User: The target is a bacterial PIN domain-containing protein: MIYLDTHIVVWLYSGDIGRLSNLSIALINEHDLFVSPIVILELQYLYEIKRITKKASDVIADLSNRIGLEVCNKDFINIITKATNLKWTRDPFDRIIVSNAALGGDVLVTKDQAMLNNYNNSKW

The starting minibinder is: SEEEFKERVEDMVDAFIENNVDVPGGSFVLSIAIGVIATFVEDEEKRKRLIAFAEKLAKKLSGSDREQQAKELRKFGDEIIEKYREIVN

Predicted starting complex, target first:
Amino acid sequence: MIYLDTHIVVWLYSGDIGRLSNLSIALINEHDLFVSPIVILELQYLYEIKRITKKASDVIADLSNRIGLEVCNKDFINIITKATNLKWTRDPFDRIIVSNAALGGDVLVTKDQAMLNNYNNSKW
Amino acid sequence: SEEEFKERVEDMVDAFIENNVDVPGGSFVLSIAIGVIATFVEDEEKRKRLIAFAEKLAKKLSGSDREQQAKELRKFGDEIIEKYREIVN
């Protein structure tokens, strides 16, 4: 299984895979796909500030249908506890996204350079 | 616009070819193509028609080696672009 950050989800939704790295495309093609529940909130935020044109529920339902995207059901308190100890970023979305993947040492697909530099199983 | 749609489909096909995405079983290929179609075709009826056409094409995708799969992917993209022109005008 692999985890996707919010930008990867947006690009998959729109079919804009030219923005994805070759490694990311290979990983997405070969593995079961998961997101932190916080990605739902971030997608809704992006919709509300008009950076994407579809609301979170539409994006998640569509990708669940098309590529089998699943929302992670890991224990939320454990995710948040790990996130409170993550100091290399102040962005609460990023802290939770990384901590959600890191609970099981899972791969996180992301272009974010801070994540790539600080989480060993982040890939681009 | 038609030119933007063509460019996006061509980028998609290039990415599939570069990454050796498997043509037999083509569910990933079709899934991404549906995303492109849904992004560019707002009219629900026209969108459904183009998606149905893409589904039929994806079922016919074949290829036993990388060169043949690349040819099939290029043809898939070209036919979708042409069908877009017919449906959307």

Reply: All structures and binding effects here are computed rather than measured, and may be mistaken.

User: Would the Ala15→Met, Gly35→Asn mutant hurt the binder's grip on the target?

Reply: Yes, it is predicted to weaken binding greatly. In the starting binder, Ala15 on helix 1 rests against target Ile17, and Gly35 on helix 2 grazes target Tyr13, Ser14, Gly15 and Arg66. The mutant cannot be placed reliably, which suggests that one or both sites lack room for a larger side chain. The starting design remains the parent sequence.

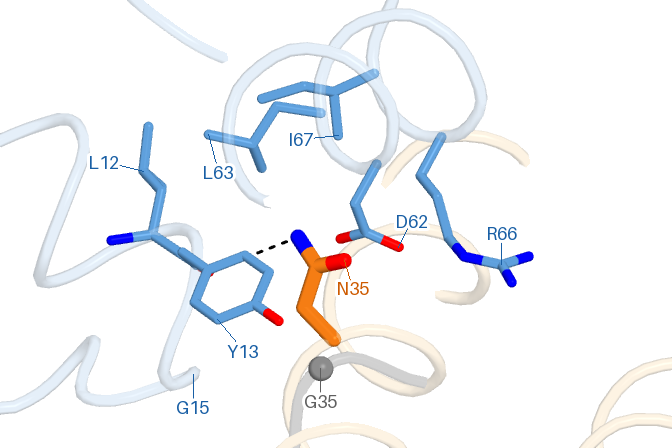
Gly35→Asn is shown with the old residue in gray, the new in orange, and target residues including Tyr13, Gly15 and Arg66 in blue. Here and below, any dashes link polar atoms that lie close in one sampled model; some don't hold up in repeat predictions, and the text doesn't count them.

User: In which direction do Asn19→Ala and Ser31→Ala push binding?

Reply: Sharply upward, in the prediction, and this becomes the parent sequence. Ala19 gives up a hydrogen bond to target Asn22 but still lies against Asn22 and Ile25. Ala31 loses the serine's bond to the backbone of target Arg66, keeping its own backbone bond and packing there. Binder Phe16 also gains contact with target Ile25. Alanine favors helices and is easy to bury, which may help at either site.

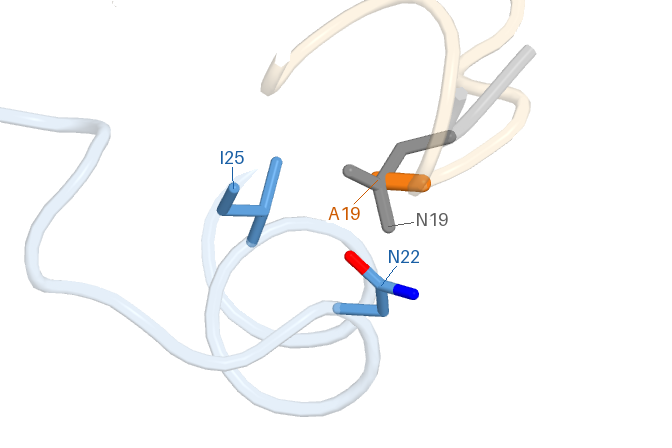
Asn19→Ala appears beside target Asn22 and Ile25.

User: What is your best estimate for Ala15→Ile with Ala19→Ser: does it strengthen, weaken or preserve binding?

Reply: It weakens it greatly, by this estimate, so neither mutation is kept. The alanines sit against target Ile17, Asn22 and Ile25, whereas the mutant has no dependable bound arrangement. Branched isoleucine may crowd Ile17, or serine may make the helix less stable.

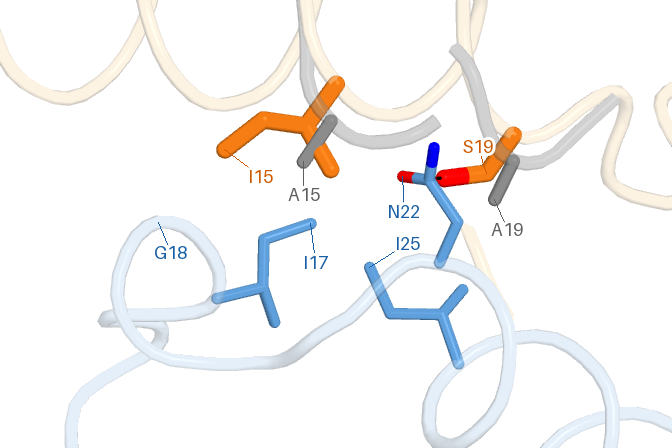
Ala15→Ile and Ala19→Ser are drawn with target Ile17, Gly18, Asn22 and Ile25.

User: Assess whether Ala38→Lys is likely to gain or lose affinity.

Reply: It is predicted to gain, and Lys38 joins the parent sequence. Ala38 on helix 2 has no lasting contact with the target, but lysine reaches target Asp62 to form a salt bridge. That attraction apparently outweighs repulsion from the target's nearby Arg66.

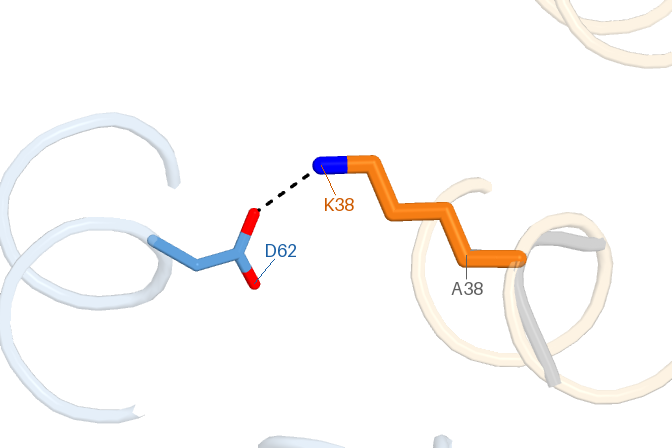
Ala38→Lys is shown with target Asp62.

User: Would Glu18→Ala with Asp22→Asn loosen the binder's hold?

Reply: No, binding is expected to hold steady, and the parent sequence stays. Shortening binder residue 18 on helix 1 leaves only a glancing contact with target Asn22, while the binder's new loop Asn22 makes a backbone hydrogen bond to target Asn29, which the aspartate only brushes. The effects may be small or may cancel.

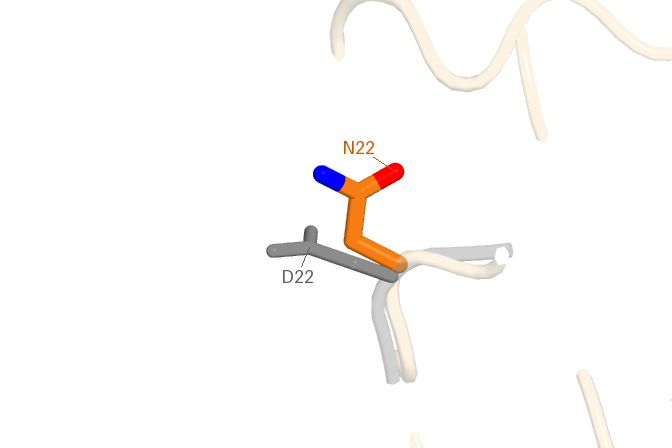
Asp22→Asn is shown with no target residue close enough to draw.

User: Which way do Val36→Gln and Thr39→Asn move binding?

Reply: Steeply downward, as modelled, so both are dropped. On helix 2, Gln36 keeps valine's contact with target Gly15 and adds a hydrogen bond to its backbone. Asn39 bonds to the backbone of target Ser14, just as threonine does. These contacts do not explain the loss.

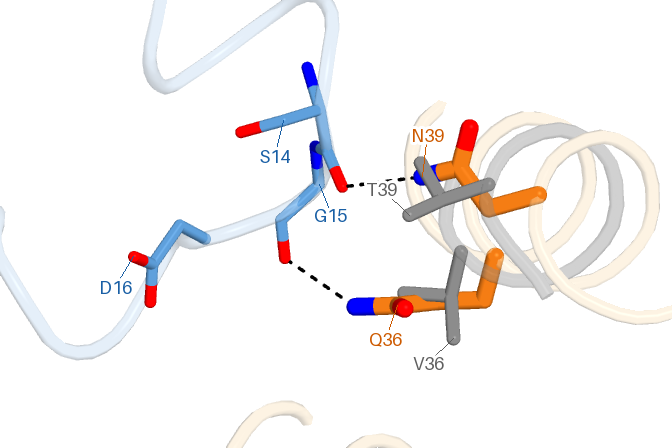
Val36→Gln and Thr39→Asn appear with target Ser14, Gly15 and Asp16.

User: Could you estimate whether Glu18→Ala with Glu72→Gln strengthens, weakens or preserves binding?

Reply: It preserves it, by this estimate, and the parent sequence is unchanged. Ala18 again loses most of its contact with target Asn22, and binder residue 72 on helix 4 has no steady partner on the target in either form. Glu18 therefore seems to contribute little.

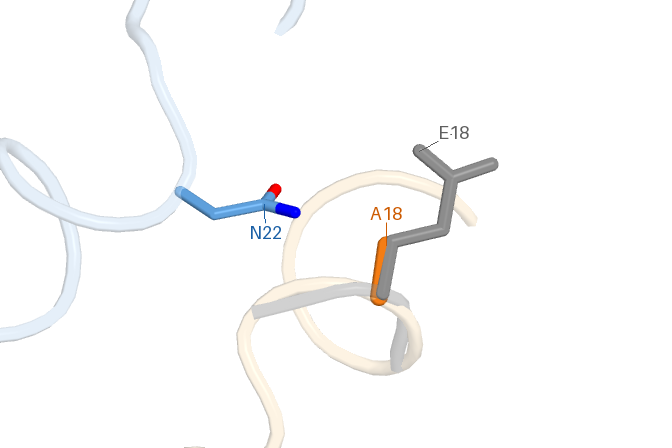
Glu18→Ala is drawn beside target Asn22.

User: Is the Val21→Ile, Lys38→Leu mutant likely to gain or lose affinity?

Reply: It is predicted to lose affinity and is set aside. Binder loop residue 21 shifts from target Ile25 and Ala26 to Asn29, and uncharged Leu38 cannot keep the salt bridge to target Asp62. Losing that bridge is a plausible cause, given the earlier gain from lysine, though the loop mutation may share the blame.

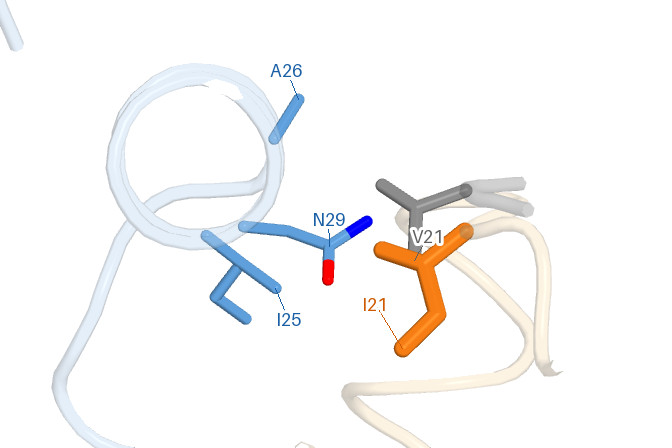
Val21→Ile is shown with target Ile25, Ala26 and Asn29.

User: Would Pro24→Ser with Arg47→Ala hurt the binder's grip?

Reply: No, it is predicted to improve it, and both mutations enter the parent sequence. Neither binder position, 24 in a loop or 47 on helix 3, touches the target consistently before or after. Elsewhere, binder Phe16 loses contact with target Ile25, and binder Phe28 with target Ile17. The contacts leave the gain unexplained; an effect on the binder's own shape is possible.

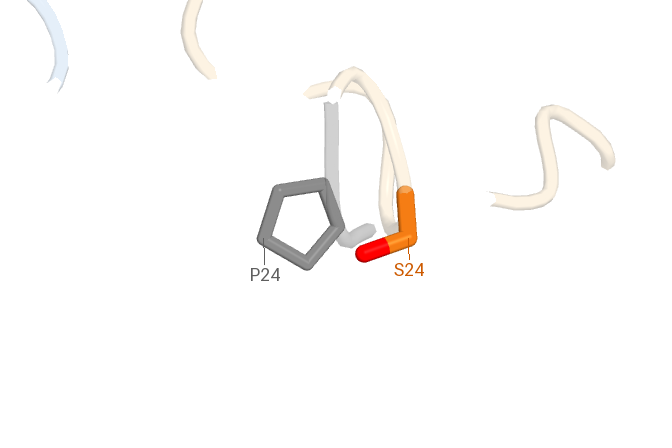
Pro24→Ser appears with no target residue near enough to include.

User: In which direction do Arg8→Lys and Ile32→Leu push binding?

Reply: Downward, by prediction, so the parent sequence stands. Lys8 on helix 1 retains the salt bridge to target Asp16, but lacks arginine's packing there and its hydrogen bond to the backbone of target Ser14. Leu32 on helix 2 keeps target Gly15 and Ile17 and adds Leu12. Arginine's broad, hydrogen-bonding tip may be missed, although the two mutations are not separated.

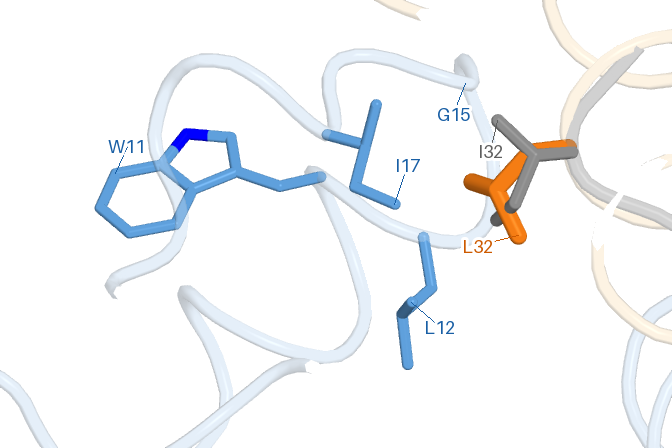
Ile32→Leu is drawn among target Trp11, Leu12, Gly15 and Ile17.

User: What is your best estimate of how Arg8→Thr with Ala31→Lys affects binding?

Reply: It weakens it severely, by this estimate, and is not kept. Short, neutral Thr8 loses target Asp16 and Ser14 altogether. Lys31 keeps the backbone bond to target Arg66 and reaches Ile67, while binder Phe28 gains target Ile25 and binder Val21 loses target Asn29. The missing salt bridge, extra bulk at binder position 31, or both could be responsible.

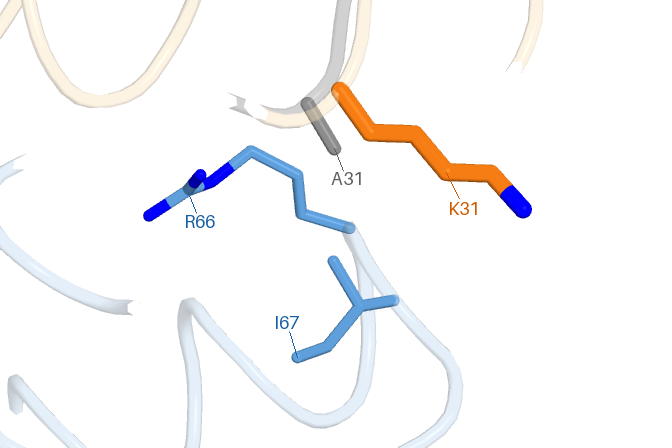
Ala31→Lys is shown beside target Arg66 and Ile67.

User: Assess whether Ala19→Leu with Thr39→Gln is likely to gain or lose affinity.

Reply: A large loss is predicted, so the parent sequence stays. Leu19 meets target Asn22 and Ile25 as alanine does, but Gln39 loses the hydrogen bond to the backbone of target Ser14. Binder Arg8 also loses its bridge to target Asp16, and binder Ala15 and Val21 come away from target Ile17 and Ile25, respectively. The longer side chains may be nudging the binder out of place.

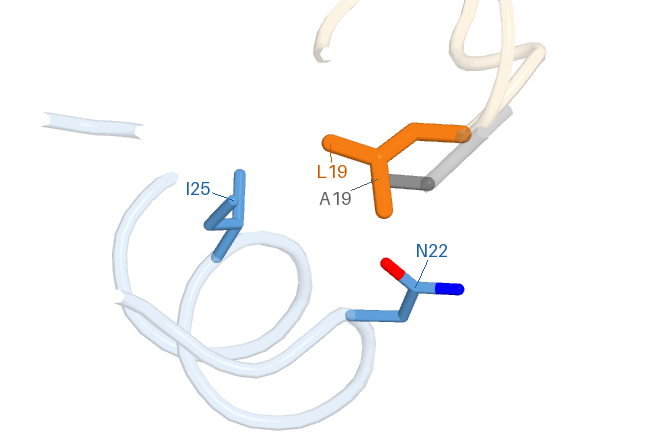
Ala19→Leu appears with target Asn22 and Ile25.

User: Would Ala15→Trp with Ala31→Asp weaken the binder's hold?

Reply: Yes, predicted binding falls sharply, and neither is carried forward. The parent's alanines nestle against target Ile17 and Arg66, but no trustworthy complex emerges for the mutant. Tryptophan may be too large for its site, and any attraction between aspartate and Arg66 is evidently insufficient to rescue the pair.

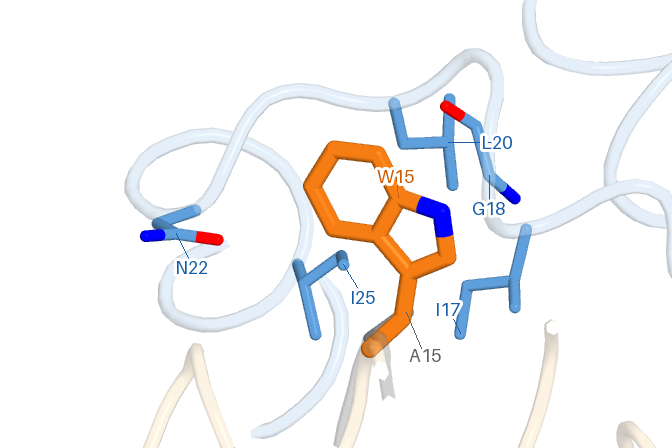
Ala15→Trp is drawn with target Ile17, Gly18, Leu20, Asn22 and Ile25.

User: Which way do Glu18→Ser and Val21→Lys push binding?

Reply: Downward, as computed, leaving the parent sequence in place. Ser18 forms hydrogen bonds with target Asn22, which glutamate only skims. Lys21 gains a salt bridge to target Glu30 and keeps Ala26, but gives up valine's contacts with Ile25 and Asn29. Binder Ala19 also loses target Asn22. The new polar contacts seem not to repay the lost packing.

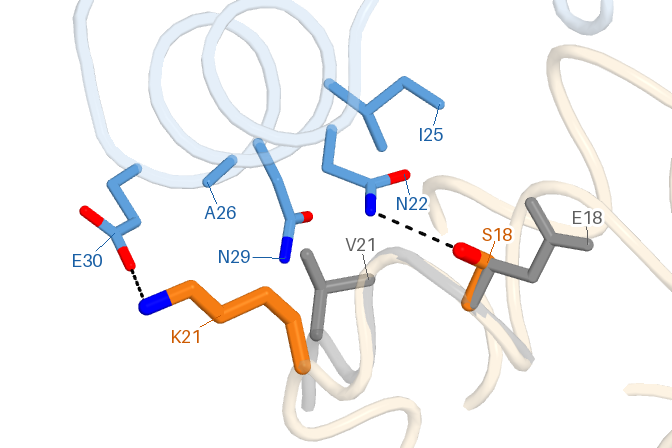
Val21→Lys and Glu18→Ser are shown with target Asn22, Ile25, Ala26, Asn29 and Glu30.

User: By your estimate, does Lys38→Arg strengthen, weaken or preserve binding?

Reply: It is predicted to preserve it, and the parent sequence keeps lysine. Arginine makes the same salt bridge to target Asp62, while lying near the positive charge of target Arg66. Either long, basic side chain appears to serve.

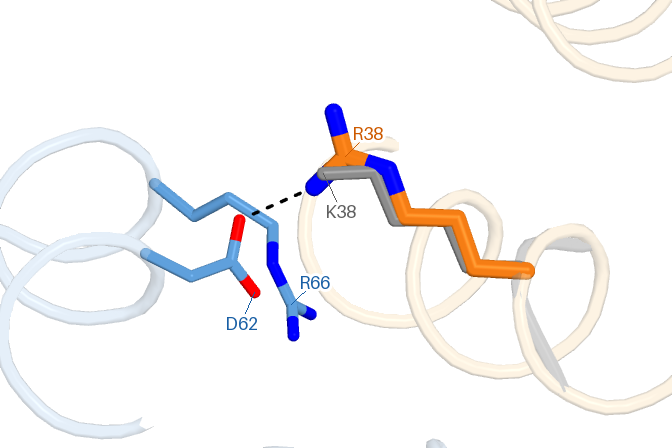
Lys38→Arg appears with target Asp62 and Arg66.

User: Is Phe28→Leu with Gly35→Asp likely to gain or lose affinity?

Reply: It is expected to lose a great deal and is discarded. In the parent, Phe28 on helix 2 lies against target Ile28 and Asn29, and Gly35 lightly touches the target surface. The mutant's placement is too uncertain to read contacts from. Both pairs that replace Gly35 fare this way, suggesting a tight space, though losing the aromatic ring could also matter.

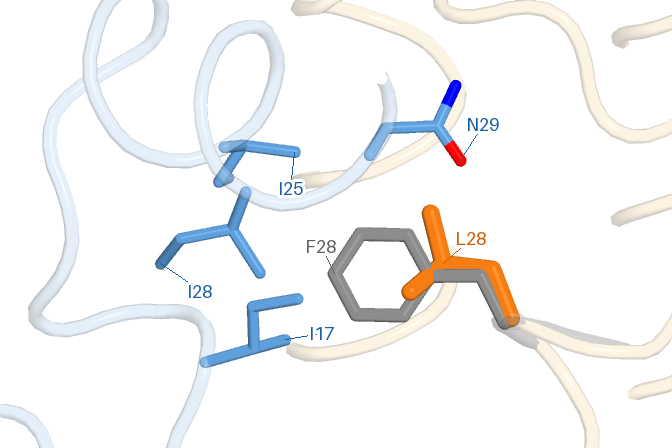
Phe28→Leu, overlaid on the parent's pose, is shown with target Ile17, Ile25, Ile28 and Asn29.

User: Would Ala15→Gln with Val21→Leu hurt the grip?

Reply: Yes, modelled binding weakens, so the parent sequence remains. Gln15 keeps target Ile17, reaches Gly18 and Ile25, and hydrogen-bonds to Asn22 and the Leu20 backbone. Leu21 retains valine's partners. However, binder Ala19 loses target Asn22 and Ile25, and binder Asp11 comes near the like-charged target Asp16. Glutamine may win its contacts by displacing its neighbors.

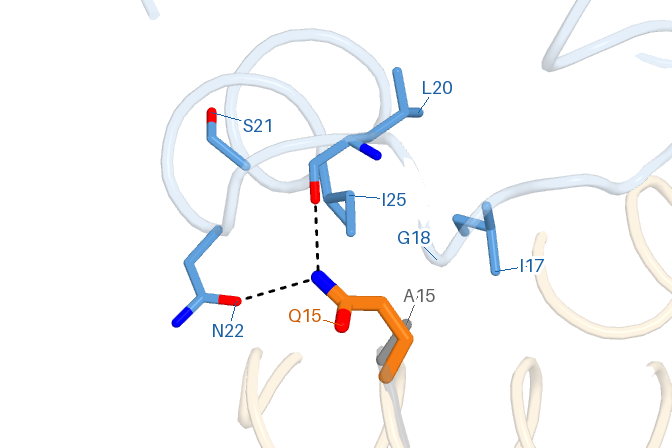
Ala15→Gln is drawn with target residues including Ile17, Gly18, Leu20, Asn22 and Ile25.

User: In which direction do Ala19→Thr and Ala31→Ile move binding?

Reply: Far downward, in the prediction, and neither is adopted. Thr19 still meets target Asn22 and Ile25, and Ile31 keeps target Arg66 while adding Ile67. Yet binder Val21 loses target Ile25 and Asn29. Both new side chains branch near the backbone, so either could strain its helix or prop the loop away from the target.

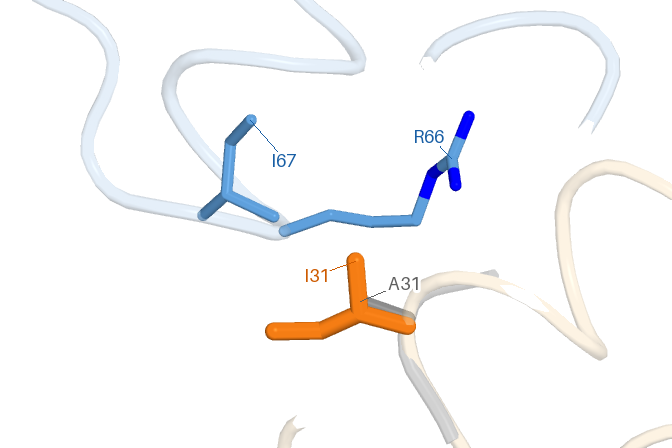
Ala31→Ile is shown beside target Arg66 and Ile67.

User: Which design comes out best, and what does this target want from a binder?

Reply: The best carries Asn19→Ala, Pro24→Ser, Ser31→Ala, Ala38→Lys and Arg47→Ala. It is predicted to bind far better than the start, with a confidently modelled interface. Its sequence is: SEEEFKERVEDMVDAFIEANVDVSGGSFVLAIAIGVIKTFVEDEEKAKRLIAFAEKLAKKLSGSDREQQAKELRKFGDEIIEKYREIVN

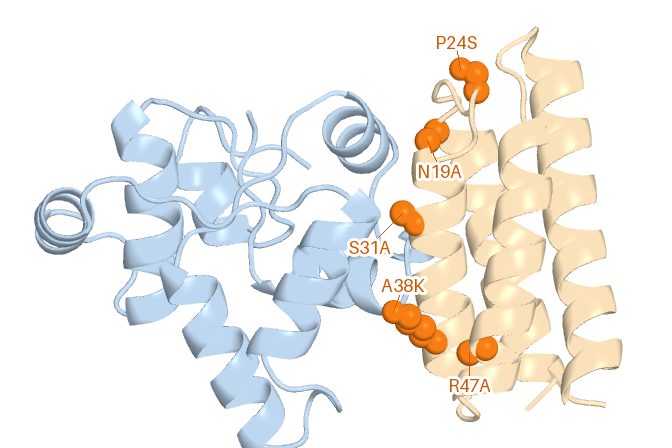
The final complex shows the target in pale blue and the binder in pale orange, with side chains that differ from the start as orange spheres.

The predictions favor a close-fitting nonpolar center, with binder Met12, Ala15, Phe16 and Ile32 around target Ile17. Alongside it, binder Val21 covers target Ile25, Ala26 and Asn29, binder Phe28 meets target Ile28 and Asn29, and binder Ile34 and Val36 rest on target Arg66 and Gly15, respectively.

Among polar contacts, they favor binder Arg8 against target Asp16, and lysine or arginine at binder position 38 against target Asp62. Binder Thr39 bonds to the backbone of target Ser14, while the backbones of binder Asp22 and Ala31 bond to target Asn29 and Arg66. Binder Ser24 and Ala47 are favored as a pair, for unclear reasons, and position 18 tolerates alanine.

Small residues are preferred where the binder's helices approach the target: alanine at 15, 19 and 31, and glycine at 35. Most of this evidence comes from paired mutations, so individual preferences are inferred. Overall, the predictions argue against adding bulk at those sites, removing the salt bridges, or trading snug packing for extra polar contacts.